Designing a minibinder against a GYD domain-containing protein

The target is a GYD domain-containing protein from Chloroflexota: MLFMVELTHGPETCIAARDPLITETDARHFLEIKSIAIDHNVKIINGWSFPIGHQLWYVVEAEESHAIAEVFKDSRAASWNTVRINPVVNHDEFVEKILEPILNS

The starting binder, which serves as the first template: SVLRFAREGGRRLVRETGRLEHEDLAQNAAVLLALKDQPELRDAMASAAIEKYPEMAPVYEAVARGEDLSDDEIVERFLERLR

Predicted structure:
Amino acid sequence: MLFMVELTHGPETCIAARDPLITETDARHFLEIKSIAIDHNVKIINGWSFPIGHQLWYVVEAEESHAIAEVFKDSRAASWNTVRINPVVNHDEFVEKILEPILNS
Amino acid sequence: SVLRFAREGGRRLVRETGRLEHEDLAQNAAVLLALKDQPELRDAMASAAIEKYPEMAPVYEAVARGEDLSDDEIVERFLERLR
């Protein structure tokens, strides 16, 4: 099942604003996020960052959202971001399985 | 370092203006400094920073052009526009 994970923070909680020791700890764990995901049976399909907006996004594949929450906790991303996890479908799947059936009902 | 500039430049801006949001000005400039070798991405991020803070356009443009500015000179240019 695919999920969209949204990470948001303000300038005041940005990894760049924190004490150097905390910054190093959180950054080092964040660098390991793909390895951490594997340990939780979560596959990171892709990820993006918009630093000016203090936003990050990940598309992940997992059986359930609890495993995804543990990935972002163990990578310490949740220590400097608000994490939102939502199930998603790709465009073709949305059209075929949801939109067309509604229109044809 | 670019990370040090983001932290210490941002703290100076907040200290001198009393406005917590002003640390974001330095953090955005630090993104542009980090992208010095990626001019297309840097220019796109500069445009985003200018959209967010239009009054700071001259500062972000100078940083994006790669002007030879010290960390303190960048902070002073922000302060000149905030005073």
């Amino acid at each position: 099942m695919l999920f969209m994970v949204e990470l948001t923070h303000g300038p005041e909680t940005c990894i760049a604003a924190r004490d150097p020791l905390i910054t190093e700890t959180d950054a080092r764990h964040f660098l390991e996020i793909k390895s951490i995901a594997i340990d939780h049976n979560v596959k990171i399909i892709n990820g993006w960052s918009f630093p000016i907006g203090h936003q990050l996004w990940y598309v992940v594949e997992a059986e359930e959202s609890h495993a995804i929450a543990e990935v972002f906790k163990d990578s310490r991303a949740a220590s400097w971001n608000t994490v939102r996890i939502n199930p998603v479908v790709n465009h073709d799947e949305f059209v075929e399985k949801i939109l067309e059936p509604i229109l044809n009902s | 370092s670019v990370l040090r500039f983001a932290r210490e430049g941002g703290r100076r801006l907040v200290r001198e203006t009393g406005r917590l949001e002003h640390e974001d000005l330095a953090q955005n400039a630090a993104v542009l400094l980090a992208l010095k070798d990626q001019p297309e991405l840097r220019d796109a991020m500069a445009s985003a920073a200018i959209e967010k803070y239009p009054e700071m356009a001259p500062v972000y443009e100078a940083v994006a052009r790669g002007e030879d500015l010290s960390d303190d000179e960048i902070v002073e240019r922000f302060l000149e526009r905030l005073r």

Every structure and binding outcome described here is predicted by computation, not measured.

1. D24I changes a helix 2 aspartate of the binder that rests against target P11 and hydrogen-bonds to target H54. On this prediction, the mutation would make binding much weaker. No reliable binding arrangement emerges. Isoleucine cannot hydrogen-bond through its side chain, which may be part of the cost.

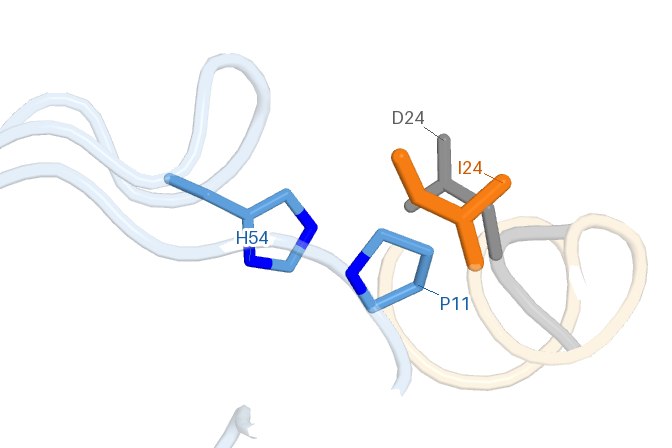
D24I beside target P11 and H54, with the old side chain gray, the new one orange and target residues blue. Each close-up shows one of several predicted models, with close polar atoms joined by dashes; a bond that most other predictions lack is treated as absent in the text.

2. Q27D replaces a helix 2 glutamine that touches target P11 and C14 and hydrogen-bonds to the P11 backbone. Were the binder to take it on, the expected result would be a large loss of binding. D27 contacts only target H54, and binder R11 loses its hydrogen bond to the target A17 backbone. Aspartate probably fits poorly because it is shorter and cannot donate to a backbone carbonyl.

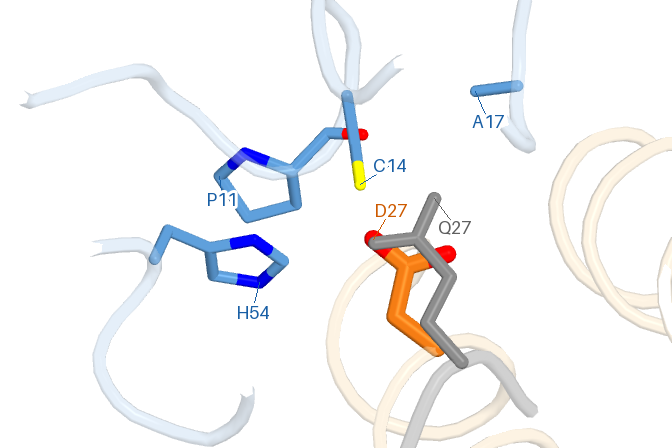
Q27D with target P11, C14, A17 and H54.

3. R7K alters a helix 1 arginine lying against target P20. When it is introduced into the template, predicted binding declines. K7 trades that contact for a hydrogen bond to the target R18 backbone, and binder R11 loses its bond to target A17. Positive charge alone apparently cannot replace arginine's fit against the proline.

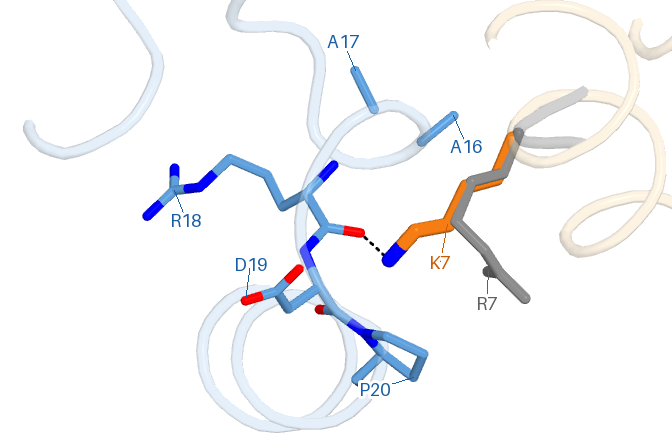
R7K with target A16 through P20.

4. L3F enlarges a helix 1 leucine that contacts target A16. On this prediction, binding would be stronger, and the mutation joins the template. F3 keeps that contact and also reaches target T23, so the ring probably buries more surface. The bond from binder R11 to target A17 disappears here too, suggesting that it is dispensable.

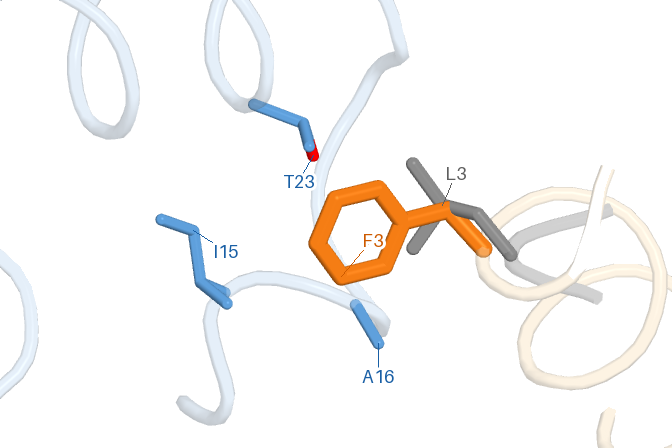
L3F with target I15, A16 and T23.

5. N28W puts tryptophan in place of a helix 2 asparagine that touches target I52. Were the binder to adopt it, the predicted result would be a severe loss of binding. The variant cannot be placed on the target with confidence. The bulky indole may simply not fit beside target I52.

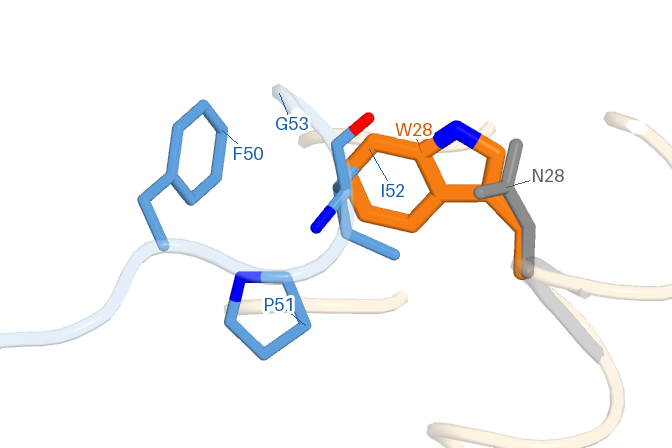
N28W laid onto the earlier design's pose, with target F50, P51, I52 and G53.

6. Q27L removes the amide through which binder Q27 bonds to the target P11 backbone. With this mutation in the template, modelled binding declines. L27 touches target P11, C14, A16 and H54 but makes no hydrogen bond, and binder E23 loses its contacts with target P11 and E12. Broader nonpolar contact seems not to repay the missing bond.

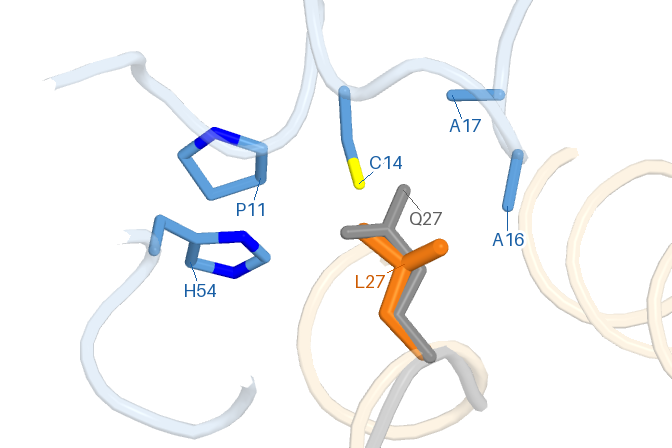
Q27L with target P11, C14, A16, A17 and H54.

7. A6R lengthens a helix 1 alanine that only grazes target A16. The prediction is that it would weaken binding. R6 settles against target A16 and binder Q27 gains a hydrogen bond to target H54, but binder E23 comes away from target P11 and E12. The larger residue may shift how the binder sits.

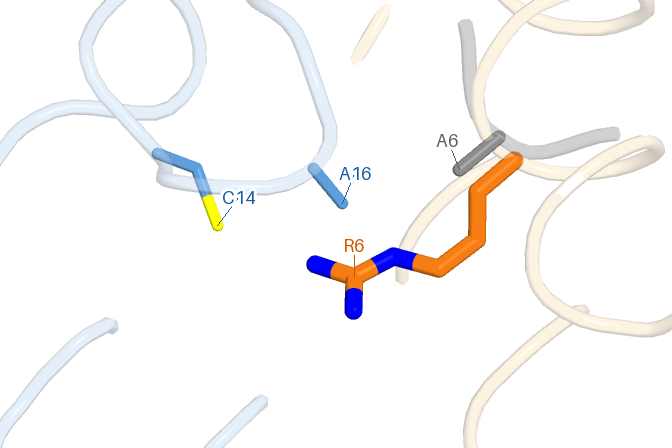
A6R with target C14 and A16.

8. R7E reverses the charge of the binder arginine next to target P20. Were the binder to take this on, a large loss of binding would be expected. E7 still touches the proline, so contacts alone do not explain the drop. Repulsion from the nearby target D19 is a plausible cause.

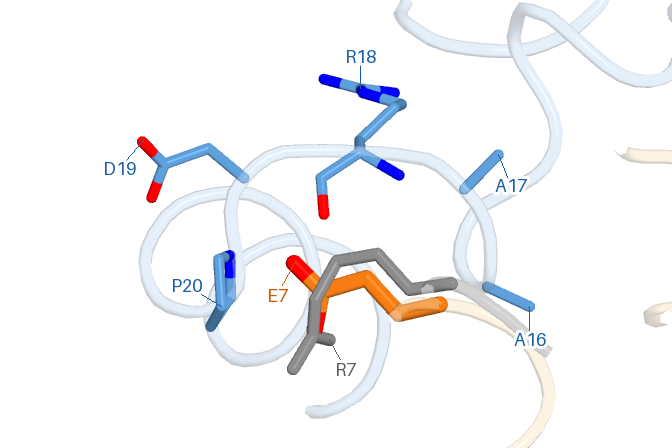
R7E with target A16 through P20.

9. A6I places a branched, nonpolar side chain where binder A6 skims target A16. When it enters the template, computed binding declines. I6 makes fuller contact with that target alanine, and no other contacts change. Since arginine also fares worse here, size looks a likelier problem than charge.

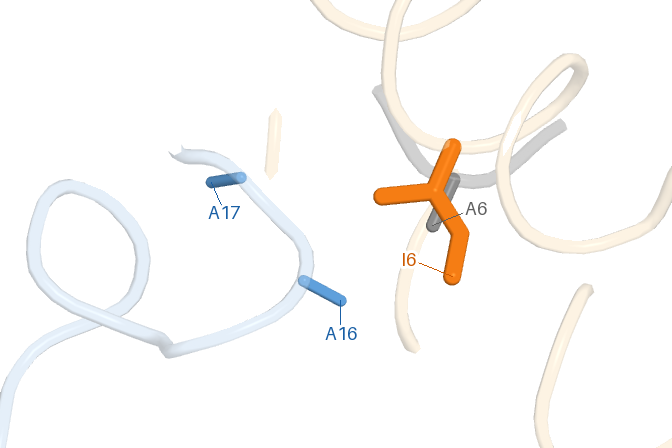
A6I with target A16 and A17.

10. Q27N shortens the binder glutamine that meets target P11 and C14, while keeping an amide. On this prediction, binding would be weaker. N27 retains the hydrogen bond to the target P11 backbone but leans on target H54 instead of P11 and C14, and binder E23 loses its contacts. The position appears to need glutamine's reach as well as its amide.

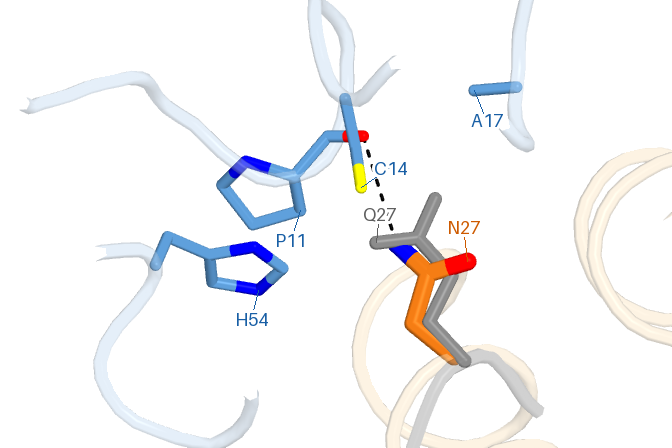
Q27N with target P11, C14, A17 and H54.

11. D24E adds a methylene to the binder aspartate that touches target P11 and bonds to target H54. Adopting it would bring a predicted loss of binding. E24 keeps both interactions, but binder K52 no longer hydrogen-bonds to the backbone of target I52. The longer acid may nudge the neighboring part of the interface out of position.

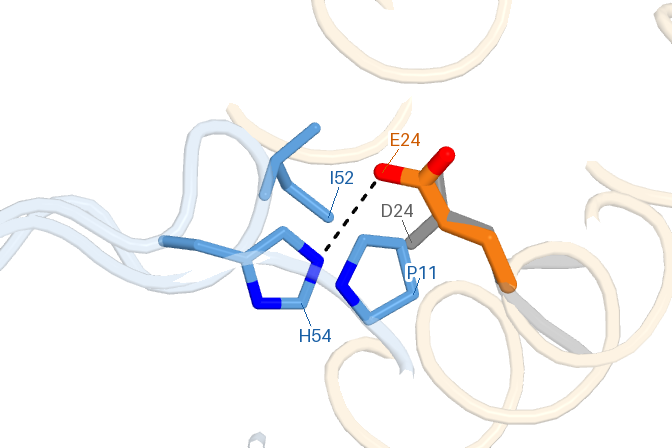
D24E with target P11, I52 and H54.

12. R7V swaps the binder arginine resting on target P20 for a short, nonpolar residue. Once it is in the template, predicted binding declines. V7 contacts target A16 instead, probably because it cannot reach the proline. Together with the lysine and glutamate results, this suggests that both the proline contact and the charge matter.

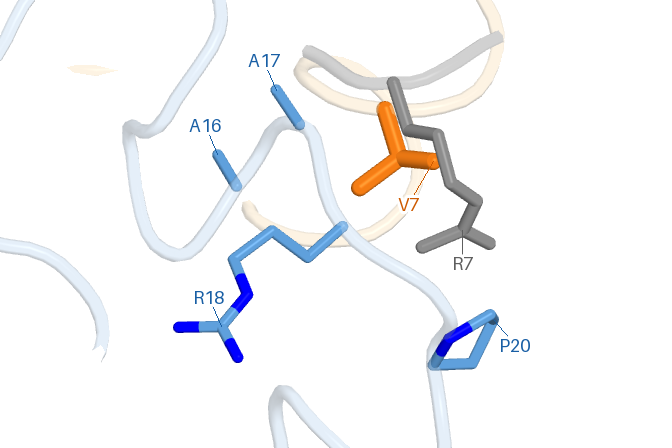
R7V with target A16, A17, R18 and P20.

13. D24L exchanges the binder carboxylate beside target P11 and H54 for a similarly shaped hydrocarbon. On this prediction, binding would be far weaker. As with isoleucine, no dependable model of the complex results. Shape alone seems insufficient without a polar partner for the histidine.

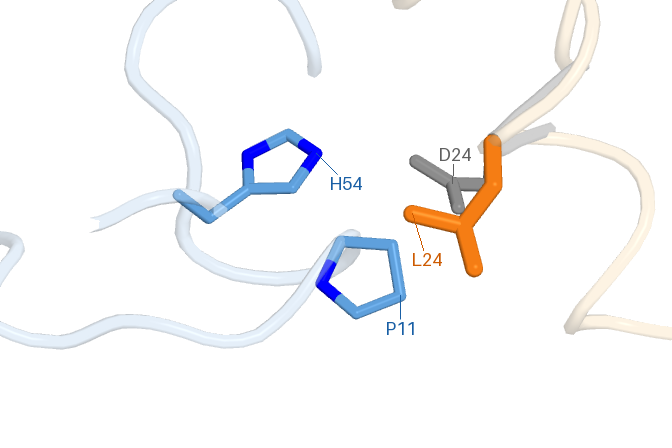
D24L with target P11 and H54.

14. L20P changes a helix 2 leucine that has no consistent contact with the target. Were the binder to take it on, the expected result would be improved binding, so it is carried forward with L3F. Binder P20 makes no consistent contact in this model either, and binder E23 loses its hold on target P11 and E12, including a backbone hydrogen bond and a close approach of like charges. The contacts offer no clear explanation, though proline may steady the start of the helix or indirectly ease that repulsion.

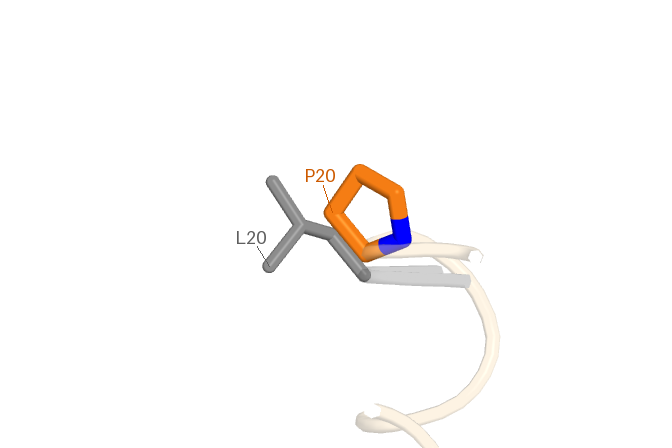
L20P, with no target residue close enough to be drawn.

15. A49G removes the methyl group of a helix 3 alanine that sits against target I52. When it is introduced, predicted binding holds about steady, and the template keeps alanine. G49 only brushes the isoleucine. The methyl probably contributes little, perhaps because binder M45 and A48 also cover that residue.

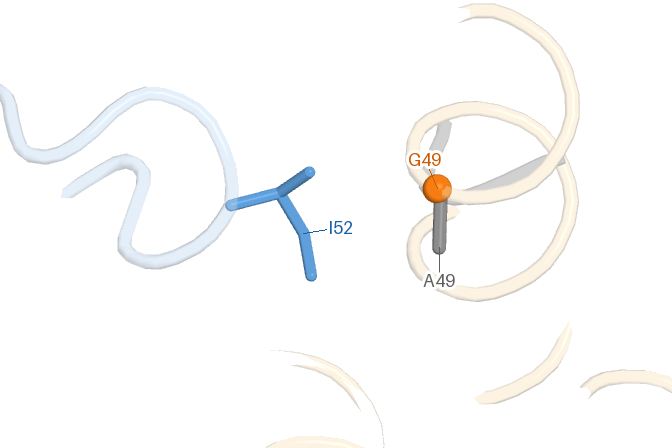
A49G with target I52.

16. D24V puts a small, branched residue in place of the binder aspartate that meets target P11 and H54. On this prediction, it would weaken binding greatly. V24 touches both but forms no hydrogen bond. Binder K52 trades its bond to the target I52 backbone for packing against target F50 and I52, while binder A48 loses contact with that isoleucine. The missing bond to the histidine is again a likely cause.

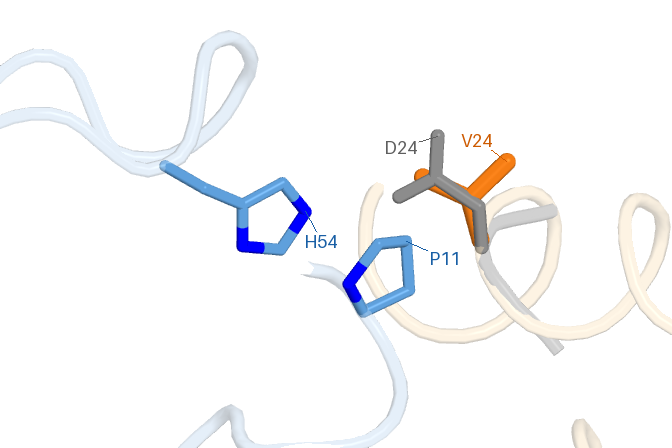
D24V with target P11 and H54.

17. E23L replaces a helix 2 glutamate that now only skims target P11, E12 and A17. Were the binder to adopt it, the modelled result would be better binding, and it joins L3F+L20P in the template. L23 nestles against target P11 and E12. It probably helps by adding nonpolar contact and removing a negative charge near the target glutamate.

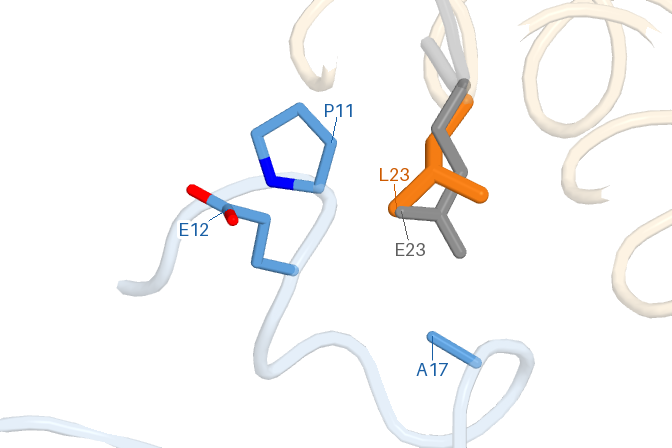
E23L with target P11, E12 and A17.

18. A6F sets an aromatic ring where binder A6 lightly touches target A16. When it is introduced into the template, predicted binding declines. F6 lies against that alanine, as arginine and isoleucine do, again without benefit. The common thread seems to be limited room.

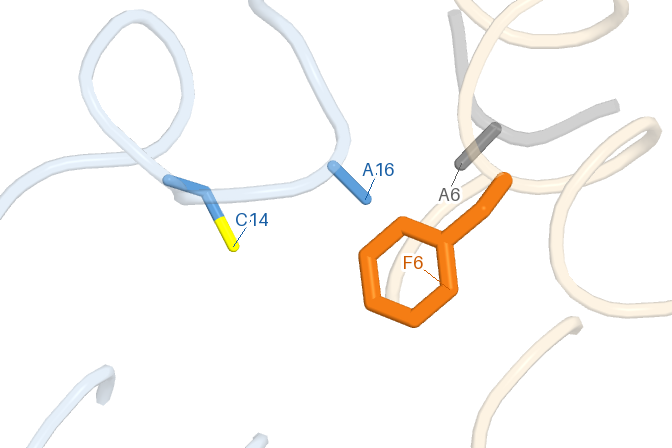
A6F with target C14 and A16.

The best design carries L3F+L20P+E23L, has a confidently modelled interface and is predicted to bind far better than the start: SVFRFAREGGRRLVRETGRPEHLDLAQNAAVLLALKDQPELRDAMASAAIEKYPEMAPVYEAVARGEDLSDDEIVERFLERLR

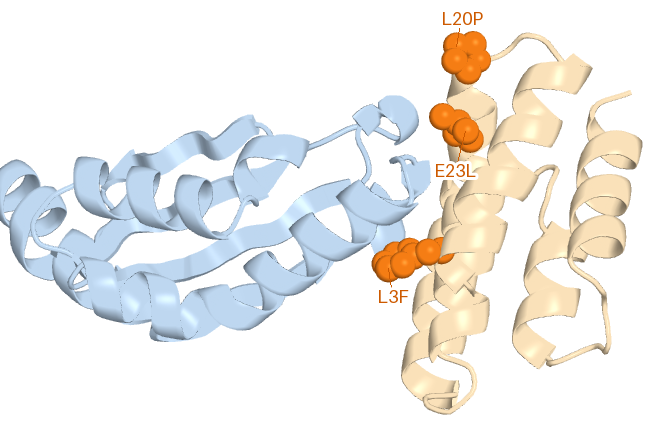
The whole final complex, with the target pale blue, the binder pale orange and the side chains of L3F+L20P+E23L as orange spheres.

The predictions favor a precise polar center on binder helix 2: D24 bonding to target H54, and Q27 bonding to the target P11 backbone while touching C14. Even their closest relatives, glutamate and asparagine, do worse. Nearby, they favor nonpolar L23 against target P11 and E12, and proline at binder position 20, which contacts target E12 in the final model.

On helix 1, they favor aromatic F3 across target I15, A16 and T23, a small alanine at position 6, and R7 against target P20. Binder N28, V31, M45, A48 and A49 cover the nonpolar target patch of F50, P51 and I52, with binder K52 bonding to its backbone. Of this group, only positions 28 and 49 are tested, and 49 tolerates glycine. The largest predicted losses, and so the changes most worth avoiding, come from nonpolar residues at binder position 24, acids at 7 or 27, and tryptophan at 28.